Mutating a minibinder against Nisaea polyhydroxybutyrate depolymerase

The binder covers a patch of Nisaea polyhydroxybutyrate depolymerase where helical segments bearing arginine and lysine meet several loops, with a methionine and a phenylalanine offering nonpolar surface.

Target sequence: MLRIMNPIRFFPALLIAFCLAAAPGGAEACGVETPCEIPAGSYYVKPPSGWDGQSPLPAVLYFHGYKQSGRTVLRMKALMRAADEAGILVVAPNGIEGQWGVRGAPSVLRDDIAFTRAVRVDVTSKWPIDRSRLWVSGFSLGGSMAWNVACLSGDDFSGFLPVSGAFWRPHPQNCPSGPINMLHVHGRGDKVVPIEGRAIGSRWRQGNVLEGFDFWRSHDRCEADELQSTGDKGLHCREWRGCSGGKRLALCLYDGGHSAPKDWYPRAFKWMKDVSETPRG

Starting binder, 70 residues: DILDKLKYSENGDEPDVKEFMEKISELLKINNTKETRDKVIEIINDYQADEQEGESFDFDKAFKKLEKLK

In silico complex, binder last:
């Protein structure tokens, strides 16, 4: 009696649940539509449209104005077009309740220097940012925040492009940062952050922009020699190039109010690229 | 208040900004849903973004958008 052969045993196909590799750009990917979250807060990030996905990028951290948000920055058509055309990644952090903790200003709700450093660490870990071309800009209170970063964390960034901001009183006597690159623009008729400064209530004072820039020239140890240039709407720029570490300072005033002048950001980004590309001996 | 960003802006006293605020107020008397308020906020943010960059804001286009929300 021959016994029938053993039945064929099927090995069940081992269904290995593949954990998806952590792929940026999933349904909950952050950047433009939703902010990127970190323990201290959040930020938006937008790469230039023609980017190859691999090459090192220049980047600008842009601080929004009072009671605005990083979403407001992404809606700035002139800024965003200029950054896109120049191949610049835009980083737009969110203030707490639309505000920044600027030295001497009202409503310090967060240590925004520590937050700015945390944003820098997070965004540079996720994007191939060229740290020699990592700039800071901002408007109004956000322009004042750019001055604040220049003073307290200036060595972490390669240059500053504040718009319509200033130090608040009392002005710093010194800054822990080394020499900095800064191009500042301001309307002569700015009534929100006046060039001469103003009192805000009984306790706070916006500082004088010219006194603040005298501080930056002293901080950078700039020689007295200056270059001058002009542009539309009475734009007049004073520039100092004889500063420590090959740094440059420029102060631009124009016939306008609380805004950047038209076509400012292409000019500002060109200036900053020229600063970054100039060889040092 | 939704209008504060316009009222206390540098150009808040300009006739076209006052008209903008009036048209928003008229709309919100008729349609004050969250969806409508969110779209109004987007239009106000577009005004703020243009103002702070020295760009001209297209009030006529904005007014047409507000009419469509009624």
């Amino acid at each position: 009696m021959l016994r029938i052969m053993n039945p064929i045993r099927f090995f069940p196909a081992l269904l290995i649940a593949f954990c998806l590799a952590a792929a940026p750009g999933g349904a909950e990917a952050c950047g433009v539509e939703t902010p990127c979250e970190i323990p201290a807060g959040s930020y938006y990030v937008k790469p230039p449209s023609g980017w190859d996905g691999q090459s090192p990028l220049p980047a600008v951290l842009y601080f929004h104005g009072y009671k605005q948000s990083g979403r407001t920055v992404l809606r700035m058509k002139a800024l965003m077009r200029a950054a896109d055309e120049a191949g610049i990644l835009v980083v737009a952090p969110n203030g707490i309740e639309g505000q920044w903790g600027v030295r001497g200003a009202p409503s310090v709700l967060r240590d925004d220097i520590a937050f700015t450093r945390a944003v820098r660490v997070d965004v540079t870990s996720k994007w191939p940012i060229d740290r020699s071309r990592l700039w800071v800009s901002g408007f109004s209170l956000g322009g004042s925040m750019a001055w604040n970063v220049a003073c307290l964390s200036g060595d972490d960034f390669s240059g500053f492009l504040p718009v319509s901001g200033a130090f608040w009183r009392p002005h710093p006597q010194n800054c822990p940062s080394g020499p900095i690159n800064m191009l500042h623009v301001h309307g002569r008729g700015d009534k929100v952050v006046p060039i001469e400064g103003r009192a805000i209530g009984s306790r706070w004072r916006q500082g004088n922009v010219l006194e603040g820039f005298d501080f930056w020239r002293s901080h950078d140890r700039c020689e007295a020699d200056e270059l001058q240039s002009t542009g539309d709407k009475g734009l007049h720029c004073r520039e100092w190039r004889g500063c420590s570490g090959g740094k440059r300072l420029a102060l631009c005033l124009y016939d306008g109010g609380h805004s950047a002048p038209k076509d400012w950001y292409p000019r500002a980004f060109k200036w900053m690229k020229d600063v970054s590309e100039t060889p040092r001996g | 208040d939704i209008l504060d960003k316009l009222k206390y802006s540098e150009n808040g006293d300009e006739p076209d900004v006052k008209e903008f605020m009036e048209k928003i107020s008229e709309l919100l008397k008729i349609n004050n849903t969250k969806e409508t308020r969110d779209k109004v906020i987007e239009i106000i943010n577009d005004y703020q973004a243009d103002e702070q960059e020295g760009e001209s804001f297209d009030f006529d286009k904005a007014f047409k958008k507000l009419e469509k929300l009624k």

At the start, the binder's third helix makes most of the contacts, running from target R75 past M76 to F139, while binder E10 reaches target H258 from a loop. All structures here are modelled, and every effect on binding comes from a calculation rather than a measurement. Each design is made from the template, meaning the best binder so far.

Design 1. What comes of S9T+E14K, at two binder loop positions with no stable target contact? Result: Predicted binding is about the same, and the template stays. Neither new residue engages the target, although binder E10 now rests against target V192.

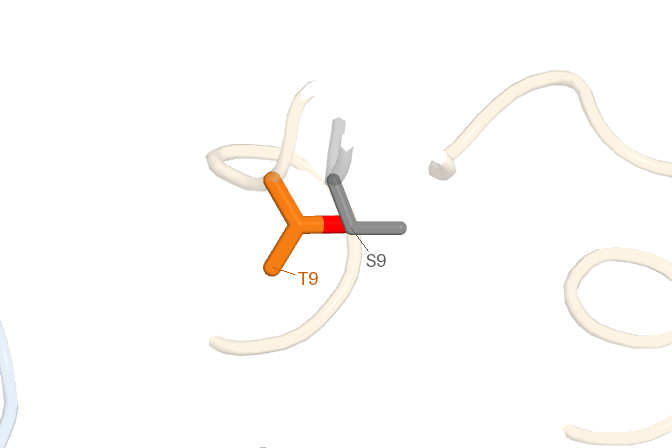
S9T, with the old side chain gray and the new one orange; target residues, blue in these close-ups, are too distant to appear here. Throughout, dashed lines are the polar contacts of just the one model drawn; the description keeps to bonds found in a majority of the models.

Design 2. Does E22K, a charge reversal at a second-helix position with no lasting hold on the target, matter? Result: The score hardly moves, and the mutation is dropped. Lysine finds no partner either, which probably explains the indifference.

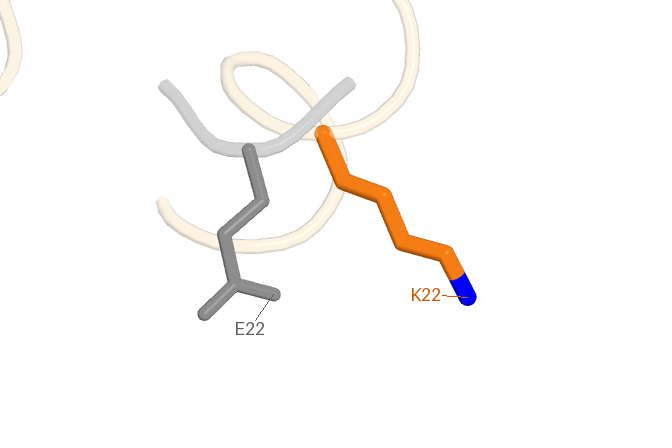
E22K, with no target residue near enough to show.

Design 3. How does G12A+I30K fare, changing a loop residue and a second-helix residue that both lack steady contacts? Result: It is a better predicted binder and becomes the template. The new residues stay off the target, but binder Y8 now meets target Y66, E10 meets target V192, and N45 hydrogen-bonds to target T72. Binder E55 leaves target A78 and the like-charged D263. The benefit appears indirect and cannot be assigned to either mutation.

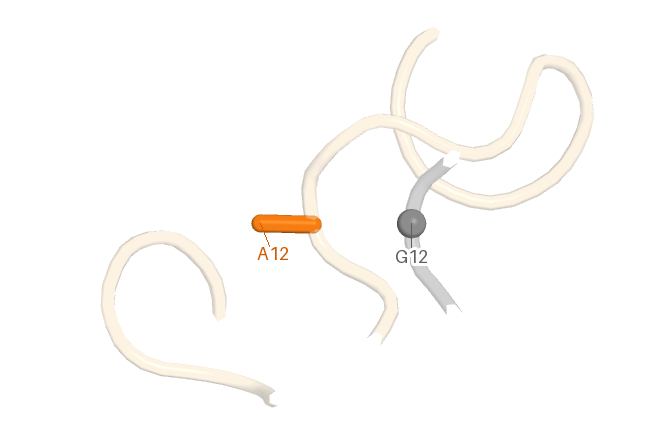
G12A, with no target residue in drawing range.

Design 4. What happens with Q48L, replacing a third-helix glutamine that lies against target Q68? Result: A large predicted loss. Leucine makes no stable contact, the binder shifts, and hydrogen bonds from binder K5 to the target K67 backbone and from binder N45 to target T72 disappear. This polar patch probably suits an amide better than a hydrocarbon.

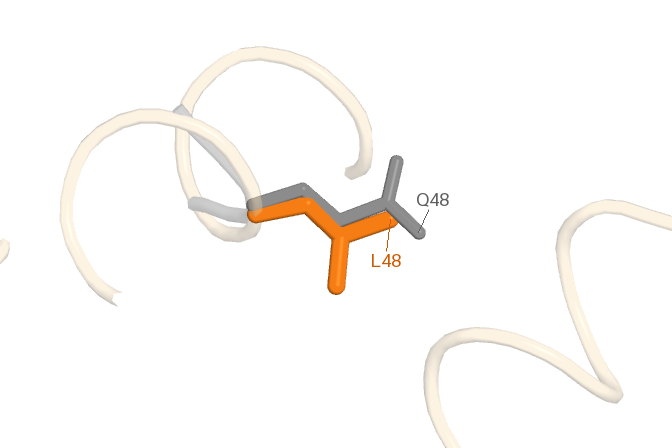
Q48L, with the old binder overlaid on the new pose and no target residue close enough to draw.

Design 5. What if T33S+Q48L changes a noncontacting loop threonine along with that glutamine beside target Q68? Result: The pair is inferior by the score. L48 again has no steady partner, and binder K5 loses its bond to target K67, though binder E53 gains contact with target Y265. Q48L is the likely cause, given its effect alone.

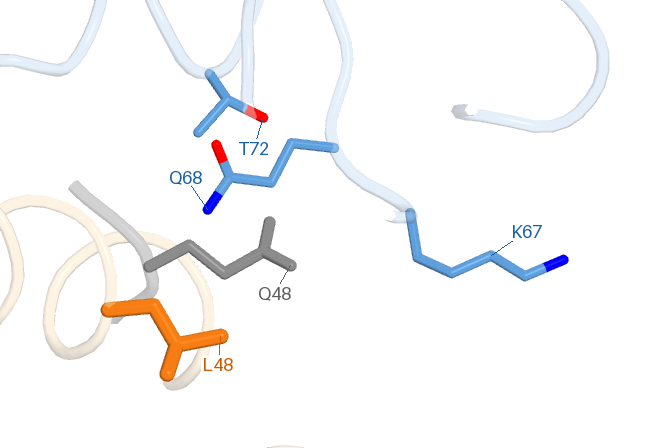
Q48L beside target K67, Q68 and T72.

Design 6. Binder Q52 hydrogen-bonds to target Q68, nestles against M76 and F139, and pairs backbone to backbone with A260. What does Q52H do? Result: The design is far less likely to bind, by the model. Histidine keeps those contacts and adds a hydrogen bond to target Y62, yet binder K5 and E10 lose their bonds to the target backbone. Accommodating the ring may strain the fit elsewhere.

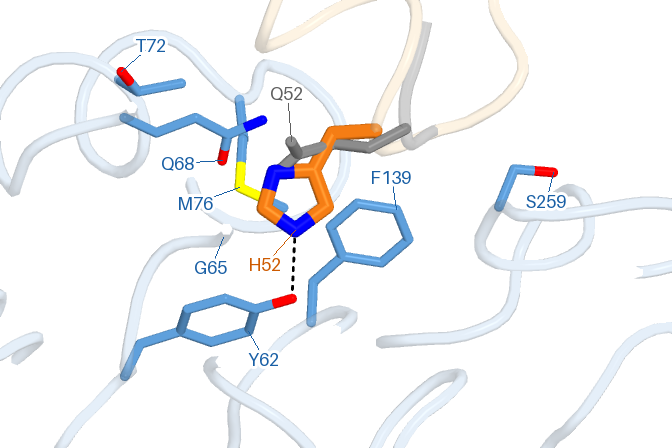
Q52H among target Y62, Q68, M76 and F139.

Design 7. How about Q52L, a nonpolar replacement for the same glutamine between target Q68, M76 and F139? Result: It is a much poorer predicted binder, and the model cannot place it reliably. Leucine cannot form the side-chain hydrogen bond to Q68, suggesting that nonpolar packing alone is insufficient here.

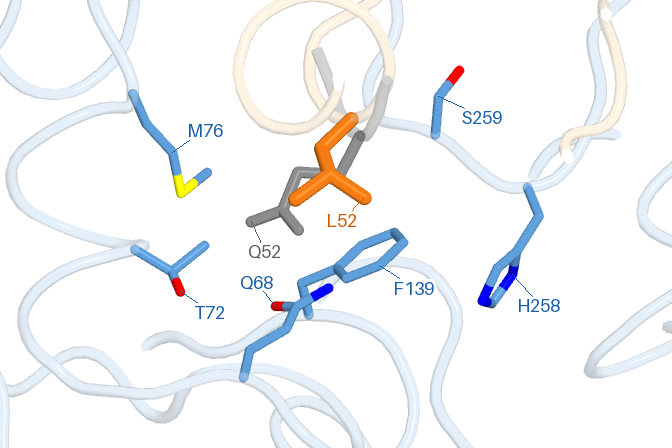
Q52L with target Q68, M76 and F139 nearby.

Design 8. What follows from Y8G+Q48L, which removes a first-helix ring resting on target Y66 and the amide next to target Q68? Result: The combination is computed to be unfavorable. G8 loses the contact and L48 only grazes Q68. Binder E10 and N45 release target V192 and T72, while binder E53 and E55 gain some packing. Because Q48L is unfavorable alone, the tyrosine's contribution remains unclear.

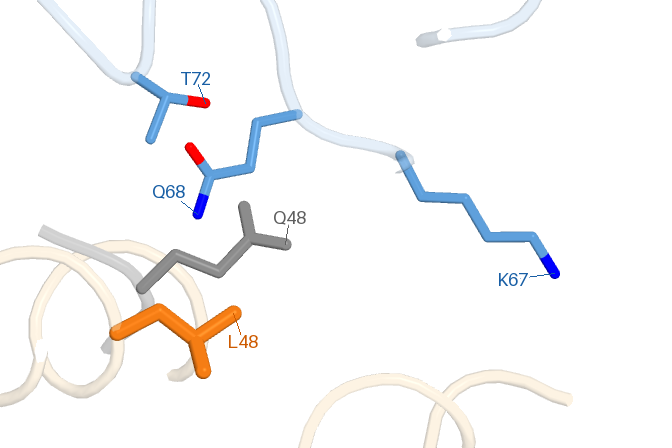
Q48L facing target K67, Q68 and T72.

Design 9. What is the effect of Q52N, shortening the side chain that bonds to target Q68 and lies against M76 and F139? Result: A large predicted gain, and this becomes the template. Asparagine retains all those contacts and the backbone bond to target A260, while binder K5 and N45 lose hydrogen bonds. The contacts alone do not explain the gain; perhaps the shorter amide fits the site with less strain.

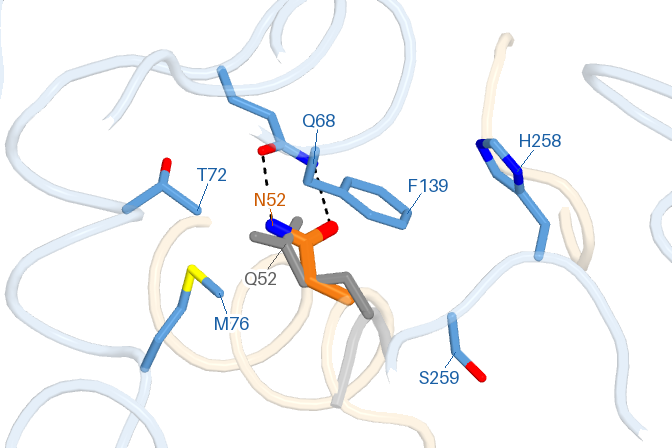
Q52N among target Q68, T72, M76 and F139.

Design 10. Binder E51 only brushes target H258 and S259. Does E51Y make a difference? Result: Predicted binding is essentially unchanged, so E51 stays. Tyrosine lies against target F139 and H258, but this extra packing seems to bring no net benefit.

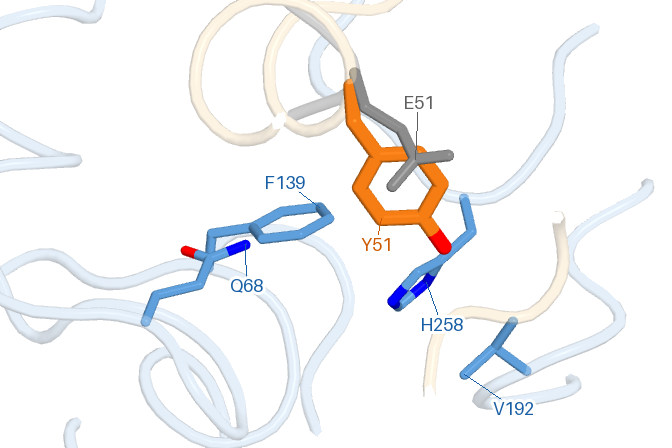
E51Y near target Q68, F139, V192 and H258.

Design 11. In this template, binder Q48 hydrogen-bonds to target T72 and the K67 backbone, and N52 to target Q68. How does Q48F+N52H compare? Result: It is far inferior by the score, with no dependable binding arrangement. Both amides give way to bulkier rings, and earlier losses at each position suggest that either could contribute.

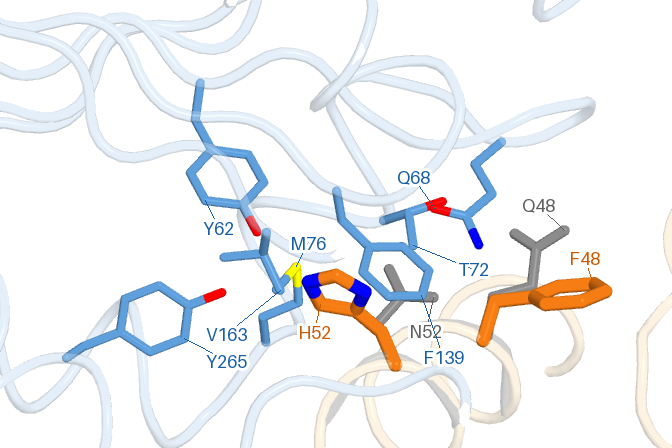
Q48F+N52H overlaid on the earlier pose, with target Y62, Q68, T72, M76 and F139.

Design 12. What about E42D+N52Q, shortening an acid that skims target R75 and lengthening the amide bonded to target Q68? Result: The pair is computed to be strongly unfavorable. D42 forms salt bridges with target R71 and R75, binder D50 forms one with target K77, and Q52 keeps the same partners as asparagine. Undoing Q52N probably outweighs the added charge pairs, though D42 is not tested alone.

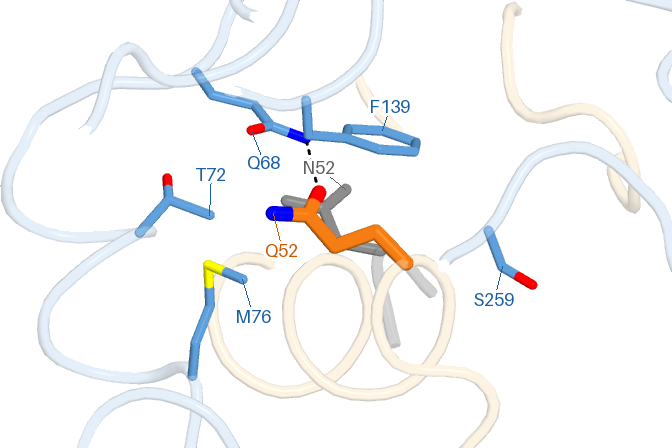
N52Q beside target Q68, M76 and F139.

Design 13. What if E42G removes the side chain that lightly touches target R75? Result: The design scores about level with the template and is not kept. G42 hydrogen-bonds to R75 through its backbone, and binder N45 loses contact with target R71. The glutamate appears dispensable.

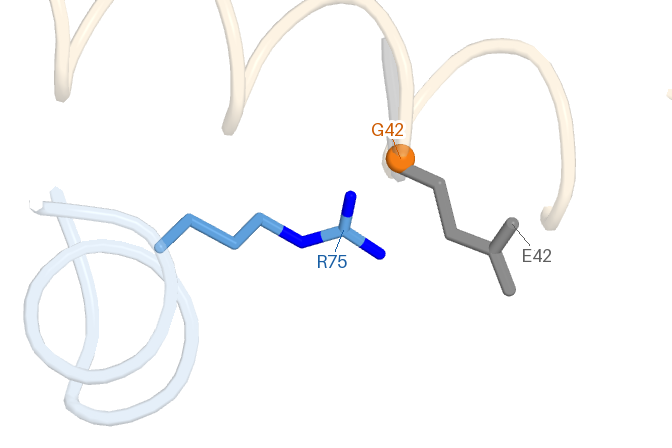
E42G next to target R75.

Design 14. Binder K5 grazes target K67, while binder E53 lies against target M76 and A78 and hydrogen-bonds to the backbone of K77, A78 and L79. What does K5D+E53W bring? Result: A large predicted loss, with no trustworthy placement on the target. Glutamate probably caps the exposed backbone NH groups at the start of a target helix, which tryptophan cannot do. K5D may also contribute.

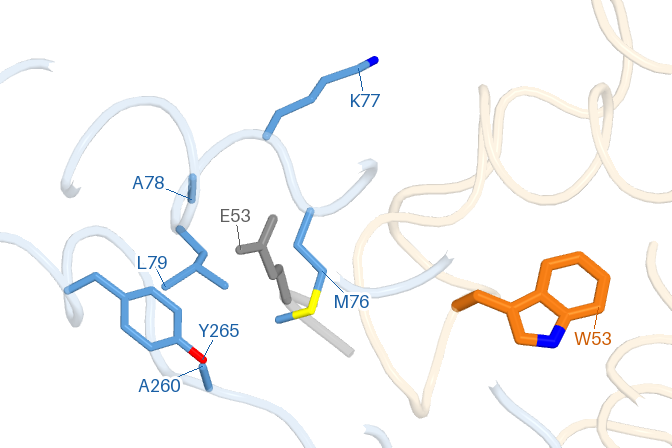
E53W overlaid on the earlier pose, near target M76, K77, A78 and L79.

Design 15. How does E42Y+N52Q do, replacing the acid at the edge of target R75 and the asparagine bonded to target Q68? Result: It is a poorer predicted binder. Y42 leans on target R71, while binder N45 trades that contact for a hydrogen bond to target T72. Q52 preserves the local contacts, but its extra length is again the likely cost.

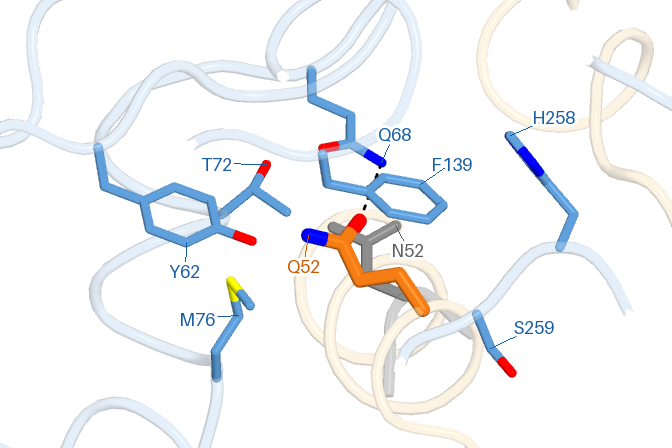
N52Q with target Y62, Q68, M76 and F139.

Design 16. And A12V+N52Q, enlarging a noncontacting loop alanine along with the asparagine beside target Q68, M76 and F139? Result: By the model, this design is less likely to bind. V12 finds no partner, and binder Q48 loses its bond to target T72, although K5 regains one to target K67. The loss is consistent with a preference for asparagine at position 52.

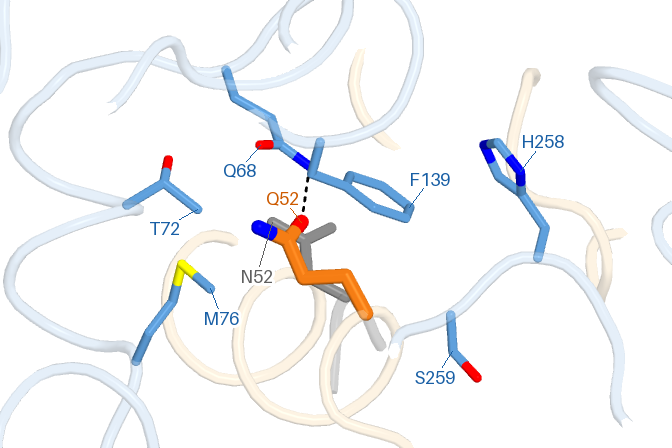
N52Q amid target Q68, T72, M76 and F139.

Design 17. What happens when E53K+G54S replaces the glutamate bonded to the target K77 to L79 backbone and a glycine just touching target S259 and A260? Result: The design is a far poorer predicted binder, and its position on the target is uncertain. Lysine's side chain cannot accept those hydrogen bonds and may be repelled by K77, while serine may restrict the binder's loop. Their effects cannot be separated.

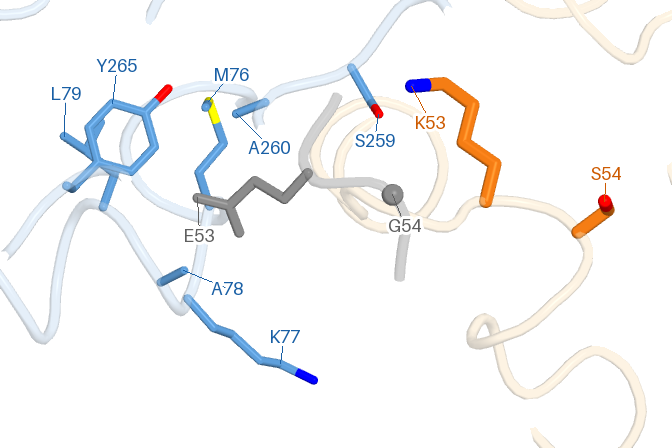
E53K+G54S overlaid on the earlier pose, with target K77, A78, L79, S259 and A260.

The best overall is design 9, carrying G12A+I30K+Q52N. It is a far better predicted binder than the start, with a confidently modelled interface.

Final sequence: DILDKLKYSENADEPDVKEFMEKISELLKKNNTKETRDKVIEIINDYQADENEGESFDFDKAFKKLEKLK

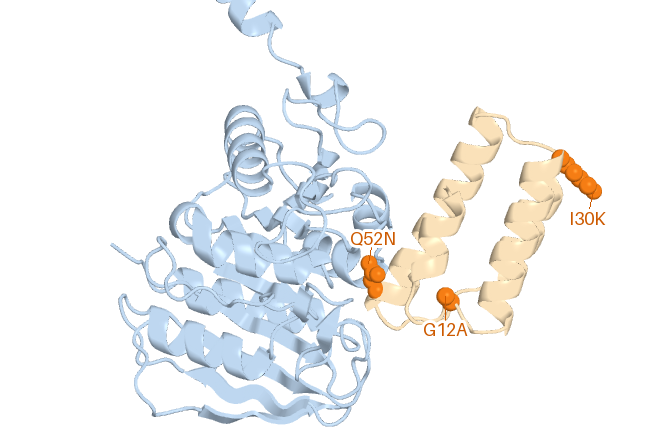
The final complex, with the target pale blue, the binder pale orange and the side chains changed from the start as orange spheres.

What does this target want from a binder? The predictions favor a helix presenting well-fitted polar side chains. The clearest preference is asparagine at binder position 52, bonding to target Q68 while resting on M76 and F139. Glutamine at 48 suits target T72 and the K67 backbone. Glutamate at 53 appears to suit the target backbone from K77 to L79, though it is only changed in pairs.

Around these, binder D46 pairs with target R75, A49 fits against target R75 and M76, N45 meets target R71, Y8 covers target Y66 and K67, and E10 reaches target V192 and H258; none is tested alone. Binder A12 and K30 are favored together, and positions 22, 42 and 51 tolerate the single mutations tried.

The predictions argue against leucine at 48, against leucine, histidine or the longer glutamine at 52, and, less certainly, against phenylalanine at 48 or a bulky or positive residue at 53. Added packing or salt bridges do not by themselves ensure a predicted gain.